# Nanobody substitutions against a bacterial NIPSNAP domain-containing protein

Target, a bacterial NIPSNAP domain-containing protein: MIYDHRTYTCRPGTIRKHLTLYGEHGFDVQRRHLGEPIVYGAVETGDVNSYVHIWCYDDAADRAARRAALAADPEWQVYLKRSAEAGYLVSQVNQLLAPVPFFTPKRG

Starting nanobody, numbered sequentially along the chain: EVQLVESGGGLVKPGGSLRLSCAASGFTFSRRSMAWFRQAPGKEREFVSAINTRGDTYYADSVKGRFTISRDNAKNSLYLQMNSLRAEDTAVYYCAAANLPGLDDDYAYWGQGTLVTVSS

Predicted structure:
Amino acid sequence: MIYDHRTYTCRPGTIRKHLTLYGEHGFDVQRRHLGEPIVYGAVETGDVNSYVHIWCYDDAADRAARRAALAADPEWQVYLKRSAEAGYLVSQVNQLLAPVPFFTPKRG
Amino acid sequence: EVQLVESGGGLVKPGGSLRLSCAASGFTFSRRSMAWFRQAPGKEREFVSAINTRGDTYYADSVKGRFTISRDNAKNSLYLQMNSLRAEDTAVYYCAAANLPGLDDDYAYWGQGTLVTVSS
């Protein structure tokens, strides 16, 4: 089991517009391929122009297969094109996490 | 304008080799993660290989040990060396670039593709 912790940062003043765009065009297709995220939230304190989501996979091969299926989905490519044209996003960072032996989050 | 132009496809016999190239323009190549995808007739597009800005490489299980991805930042070029080709490697191969600079792996820019045919 592995976790993919992703942070996306938007230009100041654009995060609401971006989340509207993502909610309309990206979330459903991403969820169909990756499953239910463990966490999805906008940052309330600190860098308030960022949002975070965490996905869970059985292993690295499962992550690669699900992400390839997502990348090949025309609905996801429409979202990525709209996002690129809108220009709200400025950066993305992700960390792959291994579970620790004393804790297992609930999936979904 | 971001442009990705693939070349080097062609007809090759099983067991043969090809080297694909992708010429990139319209962005700072050295700051973007790059990938190869492929799509066989009647099949969904699938991931083949990726290389990030640190030089880390990733491969689909079906191509590990046979394909090698590389990049030349001075020439704004991405490469895929394909060895020990099999009939199931027949596909249109697409060059892809990440949406955002850095380690972003959401691929938003695509080339038109180059056809690789592996046949007797």

All structures and outcomes here are computed, and none has been confirmed by experiment.

## CDR3 along the target's helix and strand

Tyr107Val, in the binder's CDR3, decreases predicted affinity sharply. Tyr107 only grazes target Leu80, yet the valine variant cannot be placed reliably. That light contact does not explain so large a loss.

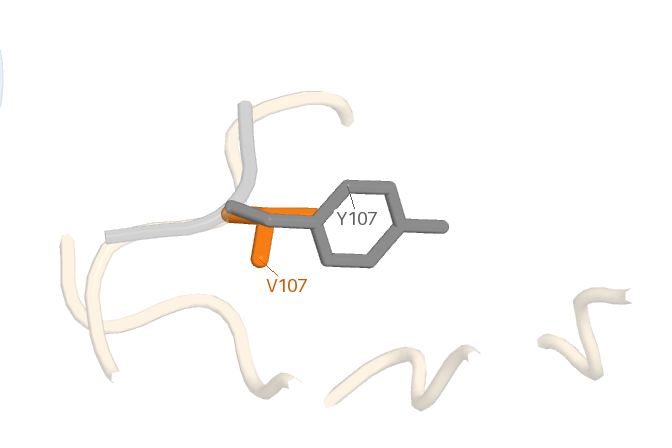
Tyr107Val laid onto the baseline pose, with the old side chain gray, the new one orange, and no target residue (blue in other close-ups) near enough to draw. In every panel, a dashed line is a polar contact in that particular model; only those that persist from model to model count as bonds in the text.

Asn99Leu comes out ahead in the prediction and becomes the baseline. Asn99 skims target Ser83, Ala84 and Leu89, whereas leucine rests against Ala84. A nonpolar side chain probably suits this helical alanine better than an amide does.

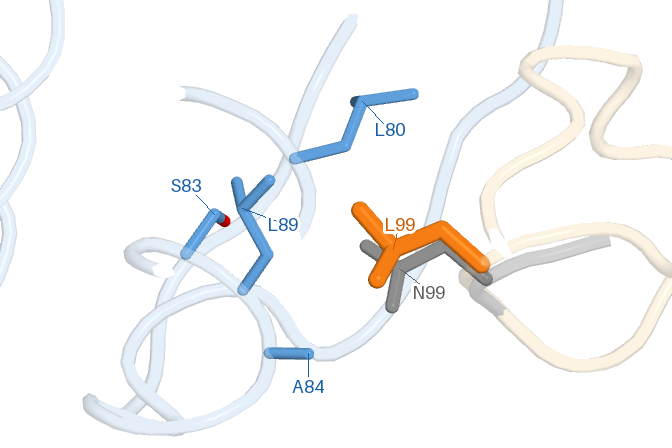
Asn99Leu beside target Leu80, Ser83, Ala84 and Leu89.

Leu103Tyr leaves predicted affinity essentially unchanged and is not kept. Both side chains merely brush target Gln92, so the ring seems to add little.

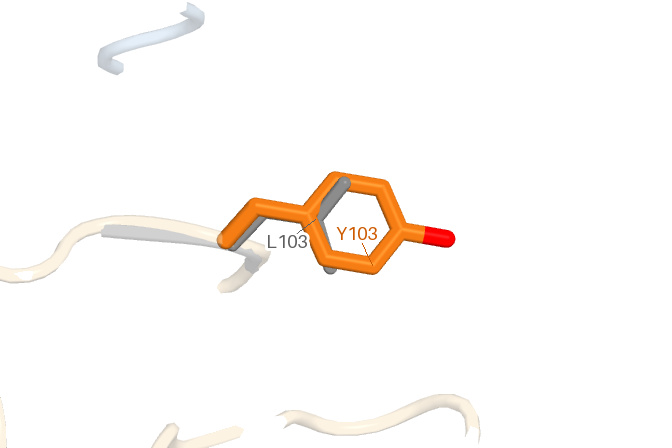
Leu103Tyr, with no target residue near enough to draw.

## The CDR3 aspartates and the target's arginines

Together, Asp105Tyr and Asp106Asn come out behind in the prediction. Binder Asp105 forms salt bridges with target Arg6, Arg63 and Arg67, while Asp106 pairs with Arg6 and Arg67 and hydrogen-bonds to target Tyr8. The new tyrosine lies against target Arg67 and Ala68, and the asparagine hydrogen-bonds to Tyr8 and Trp76 and contacts Leu80. Losing the salt bridges probably outweighs these contacts and others gained elsewhere.

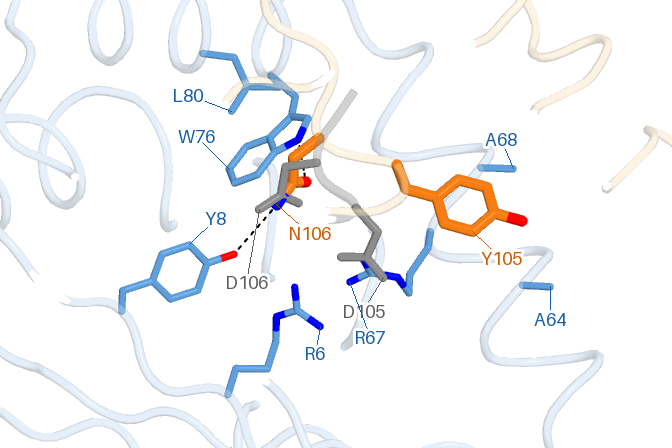
Asp105Tyr and Asp106Asn among target Arg6, Tyr8, Arg67, Ala68, Trp76 and Leu80.

With Asp104Val, predicted affinity decreases steeply. Asp104 sits against target Gln92, and the variant has no dependable binding geometry. Valine branches close to the backbone and may distort the loop just before the two salt-bridging aspartates.

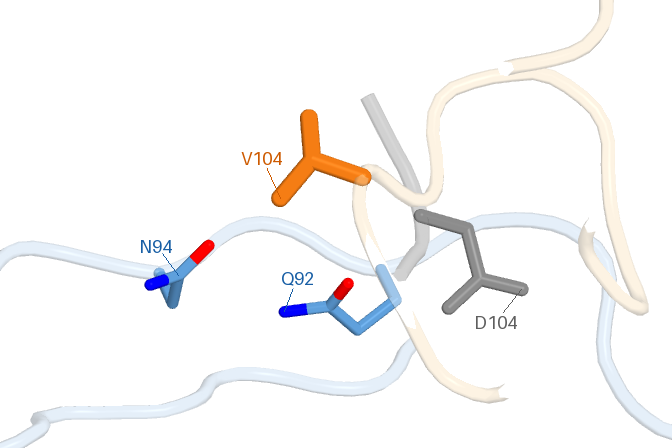
Asp104Val laid onto the baseline pose, near target Gln92 and Asn94.

Asp105Leu falls far behind in the prediction. Three salt bridges and a backbone hydrogen bond give way to a glancing contact with target Arg67, and binder Asp106 also loses its bridge to target Arg6. Leucine resembles aspartate in shape, which suggests that the carboxylate is what matters.

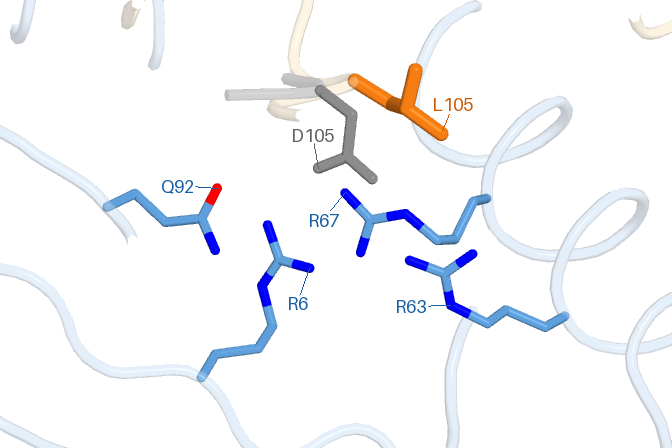
Asp105Leu facing target Arg6, Arg63, Arg67 and Gln92.

Combining Asp104Ser with Asp106Tyr greatly decreases predicted affinity. The modelled complex is too uncertain to show what replaces the aspartates' contacts. A bulky, neutral ring may fit poorly where Asp106 meets target Arg6, Tyr8 and Arg67, though this design alone cannot separate the two substitutions.

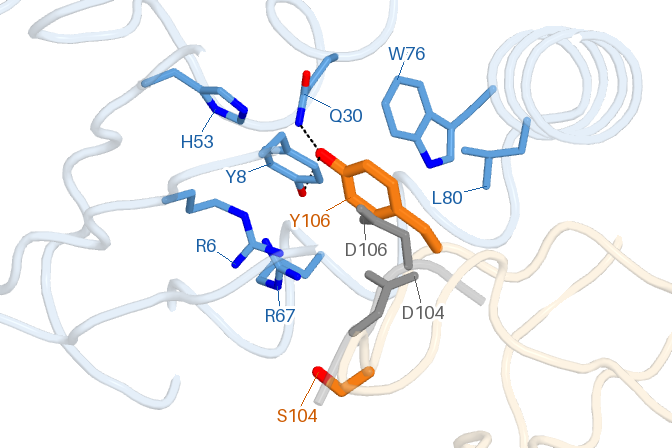
Asp104Ser and Asp106Tyr with target residues including Arg6, Tyr8, Arg67 and Trp76.

Combining Asp104Ser with Asp106Asn comes out about level in the prediction, so the baseline stays. Serine keeps the contact with target Gln92 and adds a hydrogen bond to it. Asparagine gives up two salt bridges but hydrogen-bonds to target Tyr8 and Arg67 and leans on Leu80. Only position 106 differs from the previous design, which implicates the tyrosine in that loss.

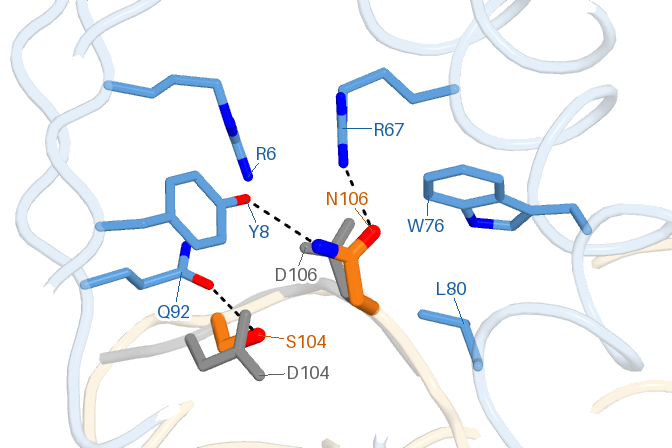
Asp104Ser and Asp106Asn with target Arg6, Tyr8, Arg67, Trp76, Leu80 and Gln92.

Asp104Thr decreases predicted affinity. Threonine trades packing against target Gln92 for a hydrogen bond to it, which does not obviously account for the drop. Like valine, it branches at the beta carbon, a shape the loop may accommodate poorly here.

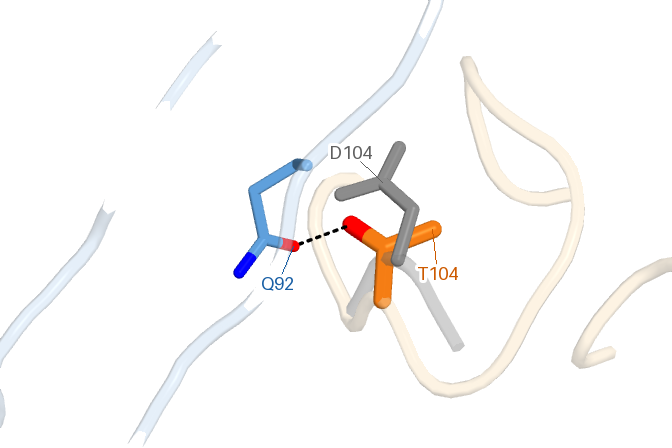
Asp104Thr next to target Gln92.

## The strand and helix flanking the charged patch

Leu100Phe puts the design far behind in the prediction. Leu100 lies along target Leu89, Val90, Ser91 and Gln92, and with phenylalanine no trustworthy pose emerges. The larger, rigid ring may not fit against this stretch of loop and strand.

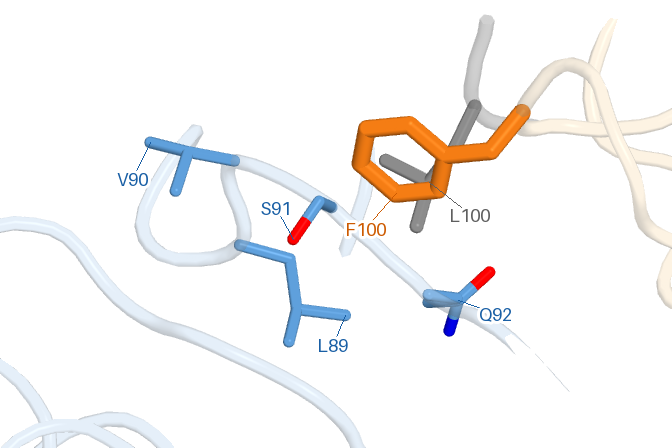
Leu100Phe beside target Leu89, Val90, Ser91 and Gln92.

Asp105Asn paired with Ala108Ser brings a large decrease in predicted affinity. In the baseline, Asp105 engages three target arginines and Ala108 contacts target Leu80, while the variant's placement is unreliable. Lost charge is a plausible cause, consistent with Asp105Leu, but a hydroxyl beside Leu80 could contribute.

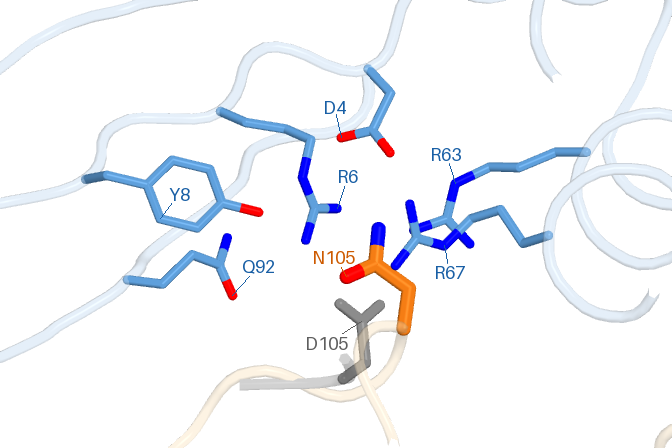
Asp105Asn laid onto the baseline pose, among target Asp4, Arg6, Tyr8, Arg63, Arg67 and Gln92.

With Asp104Gly and Ala108Val, predicted affinity increases, and both enter the baseline. Glycine retains only faint contact with target Gln92 and Asn94, while valine reaches target Lys81 as well as Leu80. Binder Asp105 gains hydrogen bonds to Gln92 and Asn94, and in the framework Arg45 picks up target Ala72 as Phe37 leaves target Ala71. Glycine may let the loop settle more favorably, but neither substitution is tested alone.

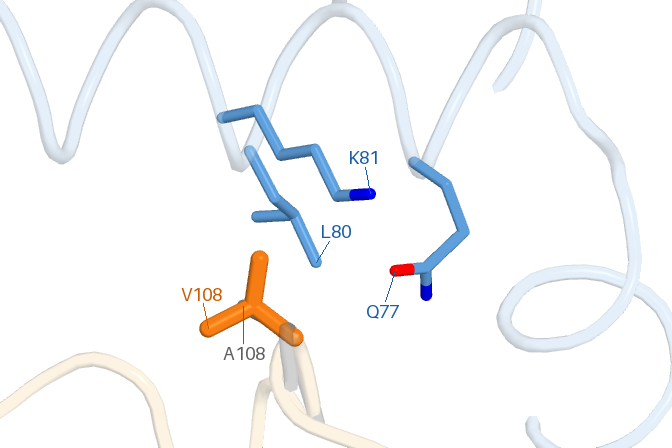
Ala108Val near target Gln77, Leu80 and Lys81.

The design carrying Pro101Val and Asp105Gln comes out far behind in the prediction. Pro101 lightly touches target Val90, Ser91 and Gln92, whereas Asp105 holds the arginine network. The variant yields no credible pose. Removing the charge again seems a likely cause, although proline may also help shape the loop.

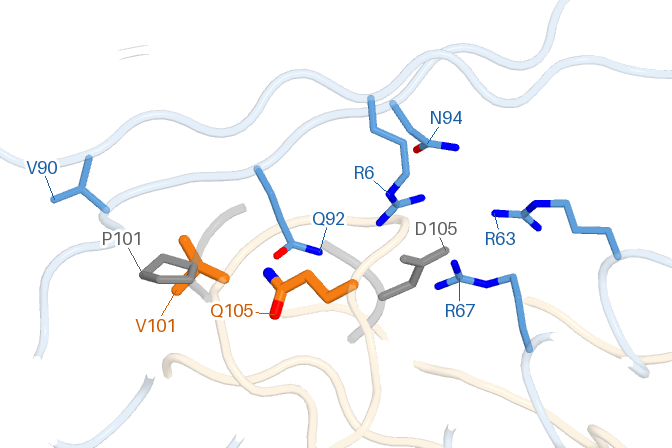
Pro101Val and Asp105Gln with target Arg6, Arg63, Arg67, Val90, Gln92 and Asn94.

Leu103Asp together with Val108Ala increases predicted affinity, and this design becomes the baseline. Position 103 stays peripheral, just brushing target Asn94, and the restored alanine keeps target Leu80 but gives up Lys81. Binder Asp105 loses its hydrogen bond to target Gln92, and Asp106 its packing against Leu80. These contacts do not explain the gain, though extra negative charge might suit an arginine-rich site.

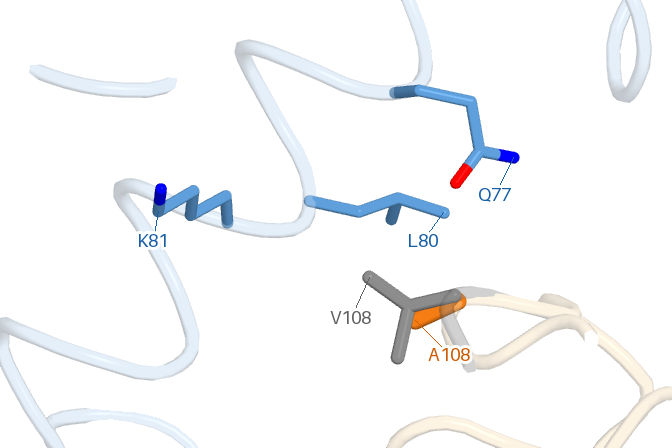
Val108Ala near target Gln77, Leu80 and Lys81.

Leu100His with Pro101Met comes out behind in the prediction. Histidine keeps leucine's contacts with target Leu89 and Ser91 but loses Val90, and methionine, like proline, only skims the strand. Poorer packing at 100 or a looser loop at 101 could be responsible.

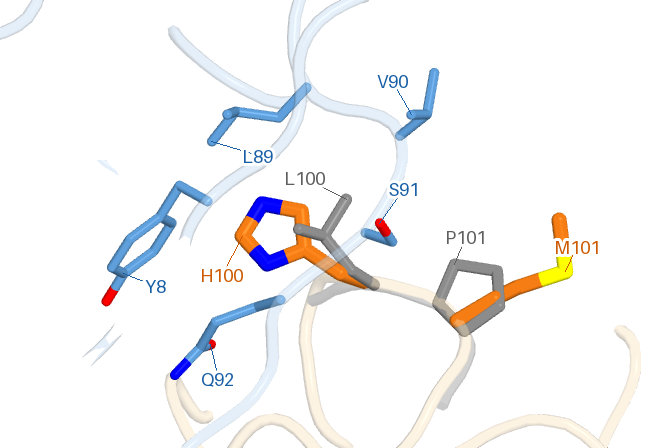
Leu100His and Pro101Met beside target Tyr8, Leu89, Val90, Ser91 and Gln92.

With Asp106Trp, predicted affinity decreases sharply. Asp106 bridges to target Arg6 and Arg67 and both hydrogen-bonds to and packs against Tyr8, whereas the variant cannot be positioned with confidence. As with tyrosine, a large aromatic group probably crowds this polar site.

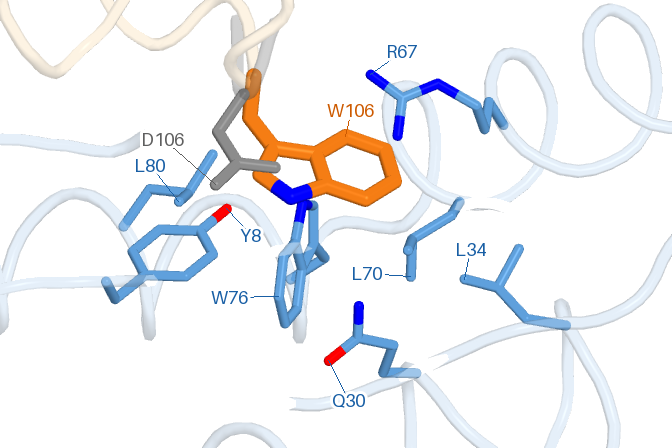
Asp106Trp among target residues including Tyr8, Arg67, Leu70, Trp76 and Leu80.

## The interface as a whole

The best design carries Asn99Leu, Leu103Asp and Asp104Gly, with position 108 back at alanine. It comes out far ahead of the starting nanobody in the prediction.

Its sequence: EVQLVESGGGLVKPGGSLRLSCAASGFTFSRRSMAWFRQAPGKEREFVSAINTRGDTYYADSVKGRFTISRDNAKNSLYLQMNSLRAEDTAVYYCAAALLPGDGDDYAYWGQGTLVTVSS

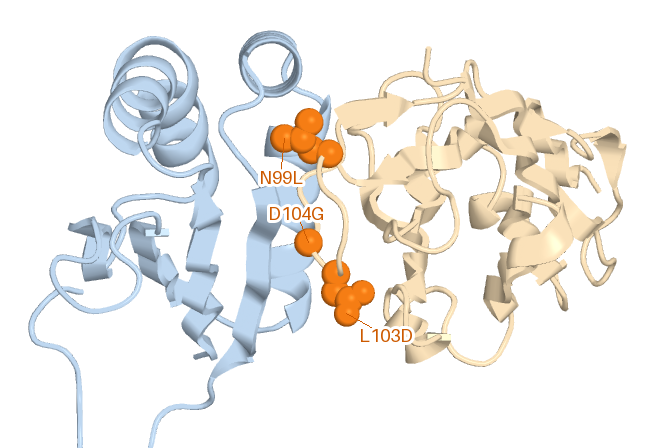
The final complex, with the target pale blue, the binder pale orange, and side chains that differ from the start as orange spheres.

The predictions favor an acidic CDR3 center facing target Arg6, Arg63 and Arg67. Binder Asp105 engages all three despite lying near the like-charged target Asp4, and every design that replaces it falls behind. Position 106 suits a compact polar side chain that reaches target Tyr8 and Arg67: aspartate, or asparagine at least alongside Ser104.

Around this center, the modelled interface relies on modest nonpolar side chains: binder Leu99 on target Ala84, Leu100 along target Leu89 to Ser91, and Ala108 on target Leu80. Tyr107, whose backbone hydrogen-bonds to target Gln77 in the final model, is strongly preferred to valine. Binder Asp103 and Gly104 belong to the favored combination, though each enters with another substitution. Framework Phe37, Arg45, Phe47 and Trp110 rest on the target's helices and remain untested.

The predictions argue against removing the charge at binder position 105, placing large aromatic rings at 100 or 106, and using beta-branched residues at 104.